# Reshaping a nanobody against a mannose PTS component

We start with a nanobody that lays its CDR3 loop across the target, while CDR1, CDR2 and part of the framework close around a neighbouring target loop. The target is the mannose-specific EIIBCA component of a Bacillota PTS system, possibly just one domain of it. Every structure and effect on binding here is a prediction model's guess, presumably sensible but never measured.

Target sequence: MNISSIMSKNIIFLGLSASSREEAVRTMADGMVQYGYVSDKEKYLAAVRERENEGTTGIGFGVAIPHGKSDGVKSPCLAYARLAAPVDWNSFDGKPVTSVFLIGVPEKNAGNDHLKILIAISKRLMHEDFRQKLAQAATPEEILEVIKSIDE

Starting nanobody: QVQLQESGGGLVQPGGSLRLSCAASGFTNPGFILGWFRQAPGKEREFVAASSESENTTNYADSVKGRFTISTDNAKNTVYLQMNSLNSGDTAVYYCAAMVFGIDEGEKAIMRNYWGQGTQVTVSS

Backbone model:
Amino acid sequence: MNISSIMSKNIIFLGLSASSREEAVRTMADGMVQYGYVSDKEKYLAAVRERENEGTTGIGFGVAIPHGKSDGVKSPCLAYARLAAPVDWNSFDGKPVTSVFLIGVPEKNAGNDHLKILIAISKRLMHEDFRQKLAQAATPEEILEVIKSIDE
Amino acid sequence: QVQLQESGGGLVQPGGSLRLSCAASGFTNPGFILGWFRQAPGKEREFVAASSESENTTNYADSVKGRFTISTDNAKNTVYLQMNSLNSGDTAVYYCAAMVFGIDEGEKAIMRNYWGQGTQVTVSS
């Protein structure tokens, strides 16, 4: 699986201004639509909201992994945002969020290879060294290179 | 499947102590975050404390810092919440919770939350 097929620098947002979880997710989804990952934004956002209502996607350590499986998603995708200010996500450890990984999953995906890669990335976020590398990245290209290092 | 079962709740006087336990079973993946939440009547469920296995860290809500201590016994797959200096604001149903990554093949979610049934803590005035 090639990370470039699920993530590009065009859906990496450093210094994203948002006052709420919903605003952050919507702004990131606009990028997914613009660059062809999502065909029906409102259908996708509804799936993300439904998943969030089942339990927070704030995994702790200032990180959230909002995600949704929807036929409004054309291809598997991962967007990243570093928020300009912390946002409440009702995270599992009680900390506000500054790093957001928005994940889109198509409804009809015959293989689970993309899902396995996305899960692996999400698990890596539990490791401080990985989070520090992301925090030190100054450009979308650097963020993408950190993410690609997992796939290798 | 992950199953969580709380125990140790009860009636306690202000200033008293209780120790809650949560027996956990059904883990198939590493990388758990275990925690405690509580819900008072008519209120939303709120975070109390969490322990991260992979980070060896703990975190607490401001309202319980210095009074509550979360701990684990990996040999028994059990998480504990030691609650000291209890006051009426601590009255609630307390829930054990787990965050688990890498769920079963075919699942629609990247990670899932699991919740216990709850145990009642009542601090009488």
């Amino acid at each position: 699986m090639n990370i470039s097929s699920i993530m590009s620098k065009n859906i990496i947002f450093l210094g994203l201004s948002a006052s709420s979880r919903e605003e952050a997710v919507r702004t990131m989804a606009d990028g997914m639509v613009q660059y062809g990952y999502v065909s029906d934004k409102e259908k996708y956002l509804a799936a993300v909201r439904e998943r969030e209502n089942e339990g927070t996607t704030g995994i702790g350590f200032g990180v959230a992994i909002p995600h949704g499986k929807s036929d409004g998603v054309k291809s598997p995708c991962l967007a990243y945002a570093r928020l300009a200010a912390p946002v409440d996500w009702n995270s599992f450890d009680g900390k506000p969020v500054t790093s957001v990984f928005l994940i889109g999953v198509p409804e009809k995906n015959a293989g689970n290879d993309h899902l396995k890669i996305l899960i692996a990335i999400s698990k890596r976020l539990m490791h401080e060294d990985f989070r520090q590398k992301l925090a030190q990245a100054a450009t979308p290209e650097e963020i993408l290179e950190v993410i690609k290092s997992i796939d290798e | 499947q992950v199953q969580l079962q709380e125990s140790g709740g009860g009636l306690v006087q202000p200033g008293g102590s209780l120790r809650l336990s949560c027996a956990a079973s059904g883990f198939t993946n590493p990388g758990f975050i275990l925690g405690w939440f509580r819900q008072a009547p008519g209120k939303e469920r709120e975070f109390v404390a969490a322990s991260s296995e992979s980070e060896n860290t703990t975190n607490y809500a401001d309202s319980v810092k210095g009074r509550f201590t979360i701990s684990t016994d990996n040999a028994k797959n059990t998480v504990y919440l030691q609650m000291n200096s209890l006051n009426s604001g601590d009255t609630a149903v307390y829930y054990c919770a787990a965050m688990v990554f890498g769920i079963d093949e075919g699942e629609k979610a990247i990670m899932r939350n699991y919740w216990g049934q709850g145990t009642q803590v009542t601090v009488s005035s």

Numbering runs sequentially along each chain, with no antibody scheme. The target's Phe92 sits among the binder's Ile33, Phe37, Phe47, Ala97 and Met99. Binder Phe101 leans on the target helix carrying Ser122, Lys123 and Met126, while binder Ile110 and Met111 cover the target's His67.

## Round 1

We change Ser54 to Gly, Glu55 to Tyr and Thr57 to Ser in CDR2, and Lys108 to Gln in CDR3. The serine and threonine only graze the target, whereas Glu55 forms a salt bridge with its Arg131, and Lys108 with its Glu107.

The variant ranks lower than the start. It has no reliable pose, so losing those charge pairs is only a possible cause.

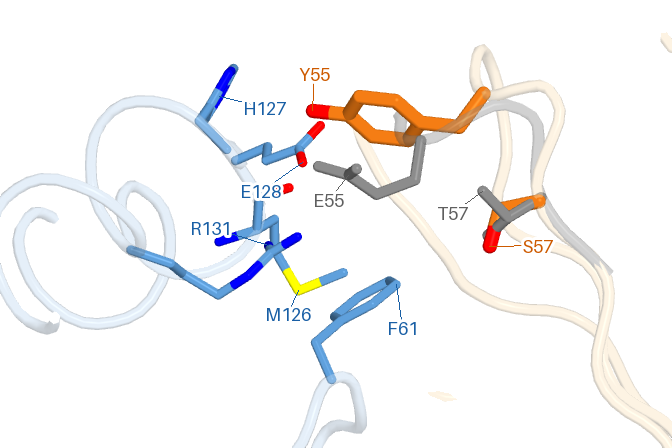
Glu55 to Tyr and Thr57 to Ser, overlaid on the earlier pose near target Phe61, Glu128 and Arg131, with old side chains gray, new ones orange and target residues blue. Here and below, any dashes link polar atoms that lie close in one sampled model; the text counts only contacts that most of the models share.

## Round 2

Back on the starting design, we try Asn59 to Tyr and Ala98 to Leu. Asn59, in CDR2, rests against target Asp93 and Lys95, and Ala98, in CDR3, brushes target Phe92.

By the model, this design is less likely to bind. Its placement is uncertain, but the larger side chains may crowd that target loop.

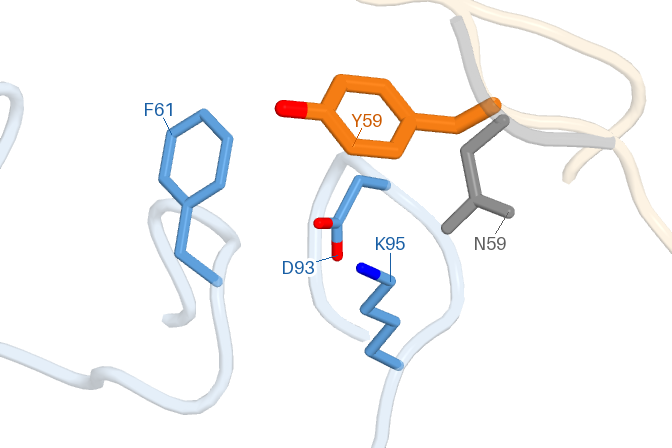
Asn59 to Tyr, overlaid on the earlier pose beside target Phe61, Asp93 and Lys95.

## Round 3

Next come Ile110 to Tyr and Met111 to Val. Both original CDR3 residues touch target His67, and their backbones hydrogen bond to its His67 and Arg51 respectively.

The pair is predicted to be damaging, and no convincing pose emerges. Tyrosine may be too bulky here, or valine too short.

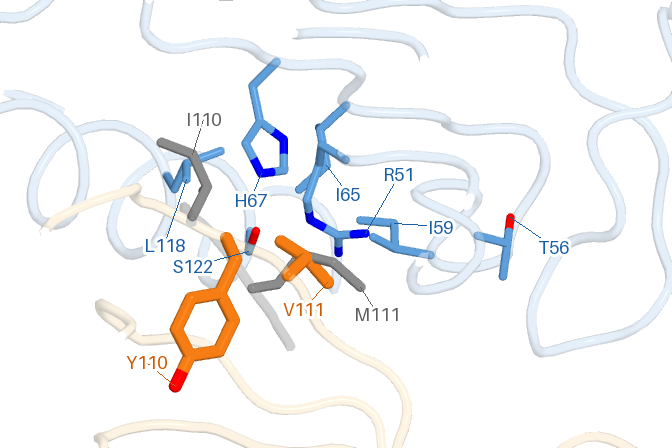
Ile110 to Tyr and Met111 to Val near target Arg51, Ile65, His67 and Leu118.

## Round 4

Still in CDR3, we change Met99 to Leu and Ile103 to Asp. Met99 contacts target Ile59 and Phe92, while the binder's Ile103 has no lasting partner.

This variant ranks higher and becomes the running best. Leu99 keeps the same partners, and Asp103 stays off the target. Binder Lys108 gains contact with target Leu115, though Ile110 loses its backbone hydrogen bond. Leucine may fill the space with less flexibility, or aspartate may suit an exposed spot; we cannot separate the two.

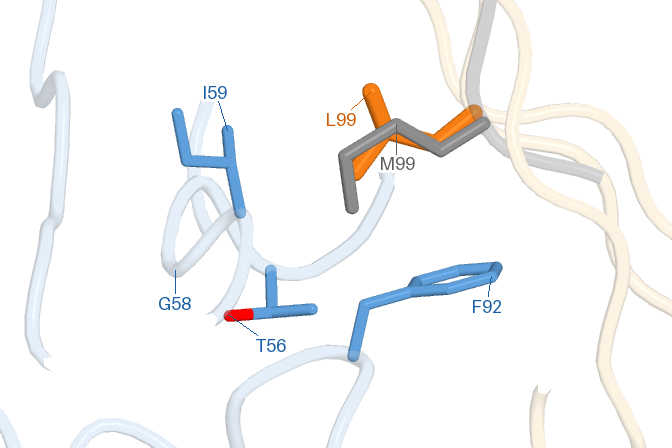
Met99 to Leu beside target Ile59 and Phe92.

## Round 5

On that background we try Phe101 to Met and Ile110 to Ala. Phe101 spans target Ile59, Ser122, Lys123 and Met126, and Ile110 lies against target His67, Ile103, Leu115 and Leu118.

The modelled interface deteriorates. Of those partners, Met101 keeps only Ser122, and Ala110 only the leucines. Reduced hydrophobic packing is the likely cost.

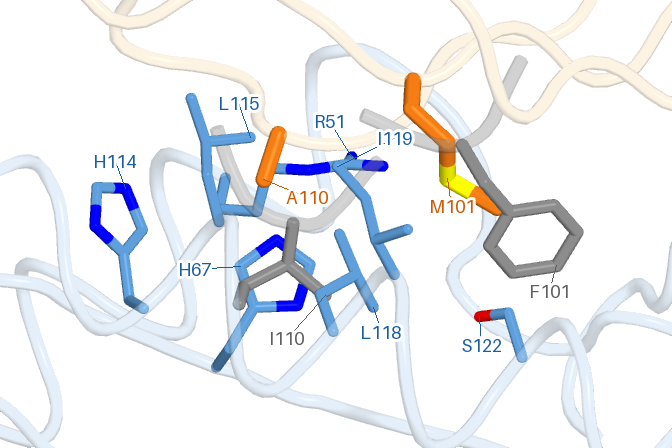
Phe101 to Met and Ile110 to Ala near target His67, Leu115, Leu118 and Ser122.

## Round 6

Here the edits are Gly35 to Leu, Glu55 to Ser, Phe101 to Tyr and Lys108 to Glu. In that order, the old residues skim the target's Phe92, touch its Phe61, lean on its helix, and meet its Asn112 and Leu115.

The result ranks far lower, with no dependable pose. Crowding near target Phe92 or the charge reversal could contribute, but no edit is isolated.

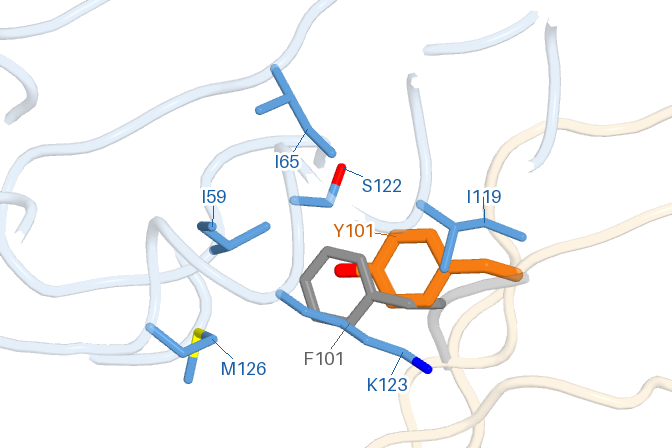
Phe101 to Tyr among target Ile59, Ser122, Lys123 and Met126.

## Round 7

Now take Gly31 to Asp and Phe101 to Ile. Gly31, in CDR1, makes no steady contact, and Phe101 bridges the target's Ile59 and helix.

The combination is predicted to be advantageous, and we carry it forward. Ile101 holds target Ser122, Lys123 and Met126. Asp31 just reaches that lysine, and binder Glu107 gains a salt bridge to it. A compact side chain with acidic neighbours may suit this helix.

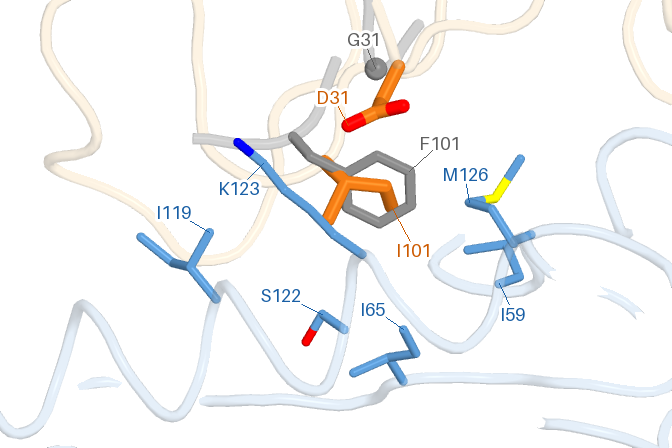
Phe101 to Ile and Gly31 to Asp by target Ser122, Lys123 and Met126.

## Round 8

We change Ile101 to Leu, Glu107 to Val, Ile110 to Ala and Asn113 to Thr. Ile101 and Glu107 engage the target helix, Ile110 covers the target's His67, and Asn113 hydrogen bonds to its Arg51 and Thr56 backbone.

The modelled interface deteriorates sharply. Leu101 retains only target Ser122, Val107 and Ala110 make glancing contacts, and Thr113 moves onto target Phe92. Binder Asp31 gains a salt bridge to target Lys123, apparently too little to offset a loosened CDR3.

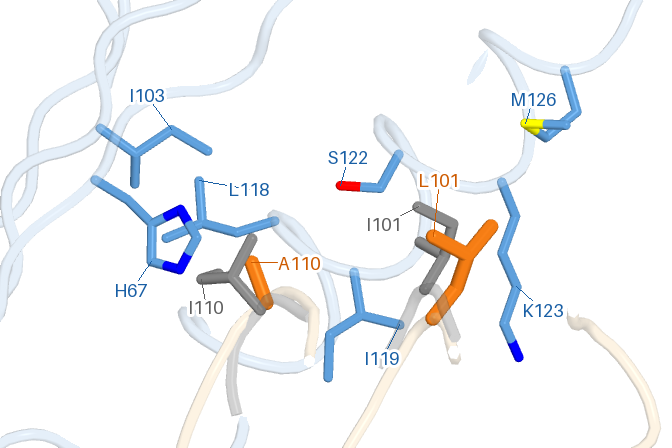
Ile110 to Ala and Ile101 to Leu near target His67, Ile119 and Ser122.

## Round 9

Consider Ile33 to Met with Gly102 to Thr. Ile33, in CDR1, contacts target Phe92 and Met126, while Gly102, in CDR3, grazes target Ile119.

This design is much less likely to bind, by the model. Met33 adds target Phe61, but Thr102 touches little. Binder Glu107 loses its salt bridge, and the framework loses its backbone hydrogen bonds to target Asn90. Perhaps CDR3 needs a backbone shape that glycine adopts most easily.

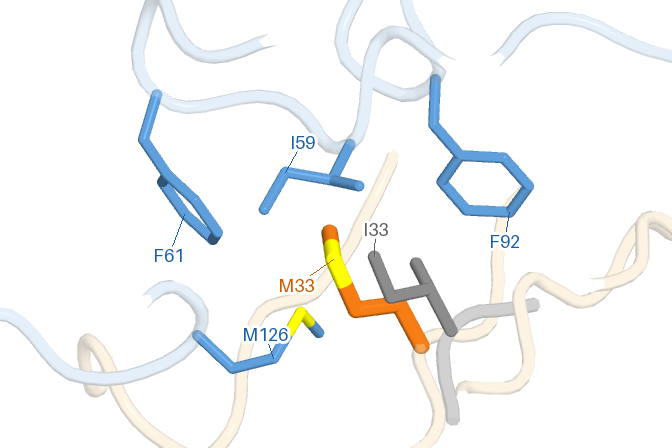
Ile33 to Met among target Phe61, Phe92 and Met126.

## Round 10

The edits are Asp31 to Gln and Met111 to Tyr. Asp31 lightly touches target Lys123, and Met111 nestles among target Thr57, Ile59, Ile65 and His67.

Together they are predicted to be very damaging. Gln31 stays marginal, Tyr111 gives up target His67, and binder Ala97 comes away from target Phe92. A rigid ring probably fits this hollow poorly, though the lost charge may matter too.

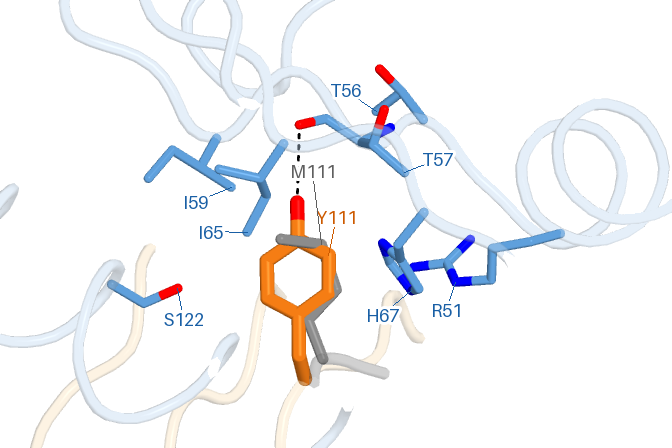
Met111 to Tyr against target Thr57, Ile59, Ile65 and His67.

## Round 11

We combine Leu34 to Val, Gly35 to Lys, Leu99 to Val and Gly102 to Leu. Leu34 and Gly35 skim target Phe92, Leu99 presses against that ring and target Ile59, and Gly102 brushes target Ile119.

The variant ranks far below the running best and adopts a different pose. Lys35 contacts target Phe92 and hydrogen bonds to the backbone of target Ile59, which Val99 no longer touches. A long side chain replacing Gly35 could be forcing the rearrangement.

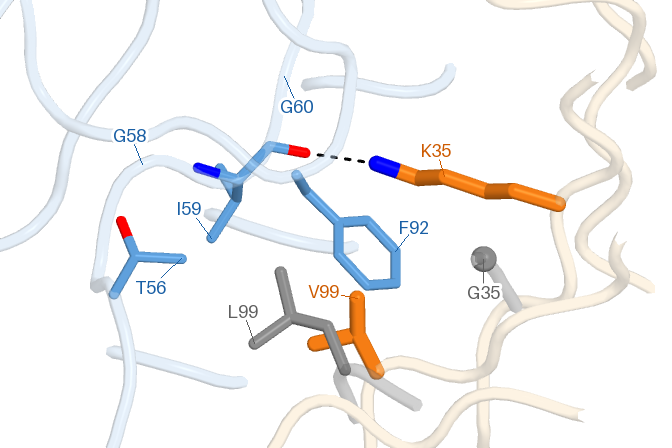
Leu99 to Val and Gly35 to Lys near target Ile59 and Phe92.

## Round 12

Next are Asn56 to Gly, Ile101 to Leu, Ile110 to Pro and Asn113 to Thr. Asn56 has no steady partner, the isoleucines cover the target's helix and His67 patch, and Asn113 bonds to its Arg51 and Thr56.

By the model, binding becomes far less likely. Gly56 remains unengaged, Leu101 and Thr113 only graze the target, and Pro110 loses target Ile103. Leucine again packs less at 101 than its isomer, suggesting that shape matters as well as hydrophobicity.

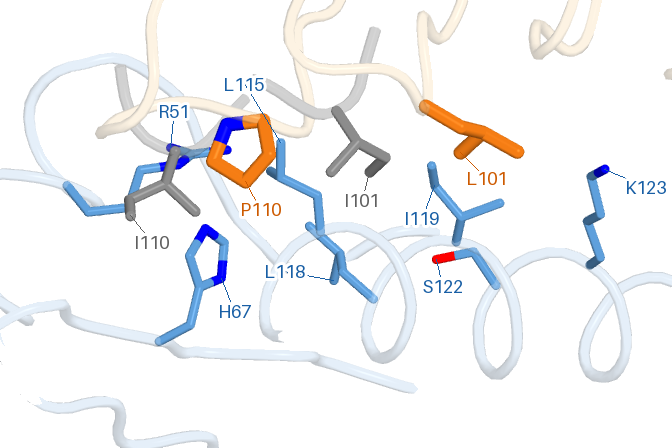
Ile110 to Pro and Ile101 to Leu, with the old binder overlaid on the new pose, near target His67, Leu118 and Ser122.

## Round 13

Now Leu99 to Val and Gly102 to Leu appear on their own. Leu99 contacts target Ile59 and Phe92, and Gly102 skims target Ile119.

The modelled interface deteriorates markedly. The new residues keep those partners, but the pose shifts, breaking binder Glu107's salt bridge and the framework's bonds to target Asn90. Local contacts explain little, although the resemblance to round 9 casts suspicion on replacing Gly102.

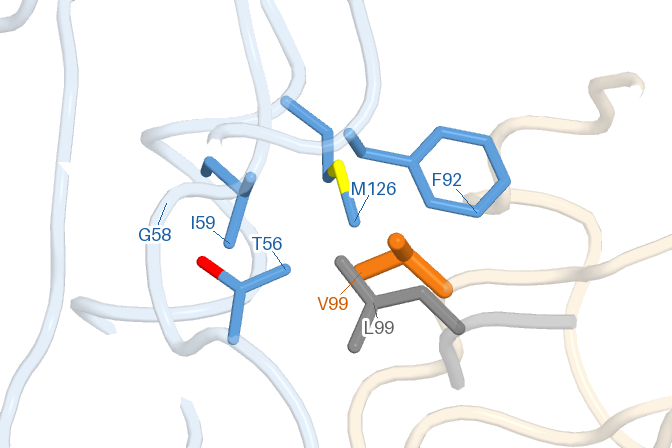
Leu99 to Val beside target Ile59 and Phe92.

## Round 14

We try Asn59 to Gln and Ile101 to Arg. Asn59 touches target Asp93, and Ile101 sits on target Ser122, Lys123 and Met126.

The design ranks much lower and cannot be placed reliably. Arginine would bring positive charge to a largely hydrophobic site beside target Lys123, a plausible mismatch.

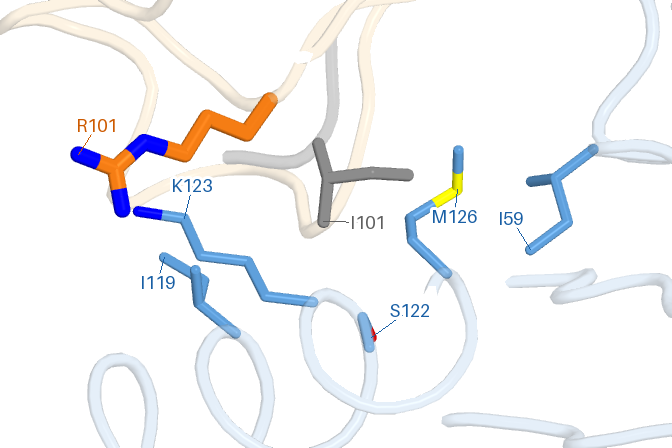
Ile101 to Arg, overlaid on the earlier pose near target Ser122, Lys123 and Met126.

## Round 15

Here we change Phe32 to Tyr, Ile33 to Met, Met111 to Ile and Asn113 to Asp. Phe32 has no regular contact, Ile33 meets target Phe92 and Met126, Met111 fills the hollow by target Ile65, and Asn113 bonds to target Arg51 and Thr56.

The modelled interface improves, giving a new running best. Met33 adds target Phe61, and Ile111 keeps methionine's partners while gaining a backbone hydrogen bond to target Arg51. Tyr32 and Asp113 touch only lightly. Binder Ala50 settles against target Phe92 and Asp93, although the framework's bonds to target Asn90 disappear. Better packing may outweigh the lost hydrogen bonds, but no single edit can claim the gain. Met33's presence here further implicates Thr102 in round 9.

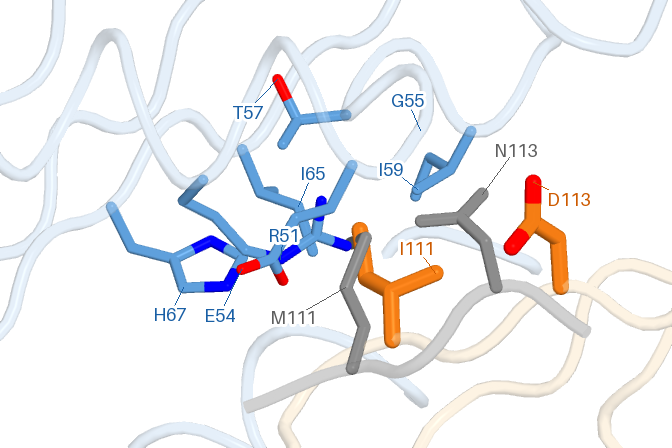
Met111 to Ile and Asn113 to Asp near target Arg51, Glu54, Ile65 and His67.

## Round 16

From there we try Asp31 to Thr, Leu34 to Met, Leu99 to Glu and Asp104 to Asn. Asp31 now forms a salt bridge with target Lys123, Leu34 grazes target Phe92, Leu99 contacts target Ile59 and Phe92, and Asp104 has no steady partner.

The set is predicted to be strongly damaging. Thr31 loses the salt bridge, and Glu99 puts a carboxylate against leucine's hydrophobic partners. Contacts at 34 and 104 hardly change. Burying one charge and removing another from its pair are the likely costs.

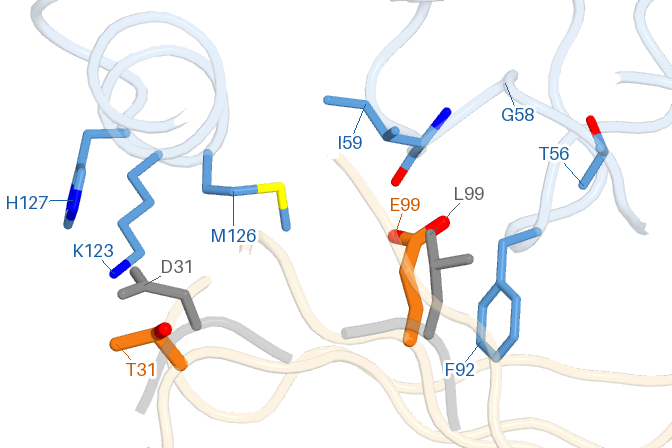
Leu99 to Glu and Asp31 to Thr near target Ile59, Phe92 and Lys123.

## What this target wants

The best design is that of round 15, which ranks far higher than the start. It carries Gly31 to Asp, Phe32 to Tyr, Ile33 to Met, Met99 to Leu, Phe101 to Ile, Ile103 to Asp, Met111 to Ile and Asn113 to Asp.

Final nanobody: QVQLQESGGGLVQPGGSLRLSCAASGFTNPDYMLGWFRQAPGKEREFVAASSESENTTNYADSVKGRFTISTDNAKNTVYLQMNSLNSGDTAVYYCAALVIGDDEGEKAIIRDYWGQGTQVTVSS

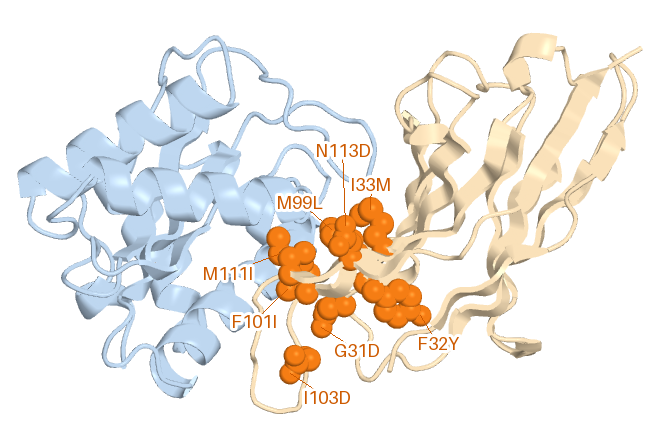
The whole final complex, with the target pale blue, the binder pale orange and side chains that differ from the start as orange spheres.

Because edits always come in groups, individual preferences remain inferences. The predictions favor a hydrophobic cradle for target Phe92, built from binder Met33, Phe37, Phe47, Ala50, Ala97 and Leu99. They also favor isoleucine at binder positions 101, against the target helix, and 110 and 111, around target His67.

At the rim, they favor polar partners: binder Asp31 pairing with target Lys123, binder Glu55 hydrogen bonding to target His127 and the Glu128 backbone, and binder Asn59 bonding to the backbone of target Asp93.

By the model, a binder should keep glycine at 35 and 102, and avoid charge at 99 or 101, alanine or proline at 110, and tyrosine at 110 or 111. Even leucine at 101 and valine at 99 appear only in lower-ranking designs, so this surface seems to want hydrophobic side chains of a particular shape.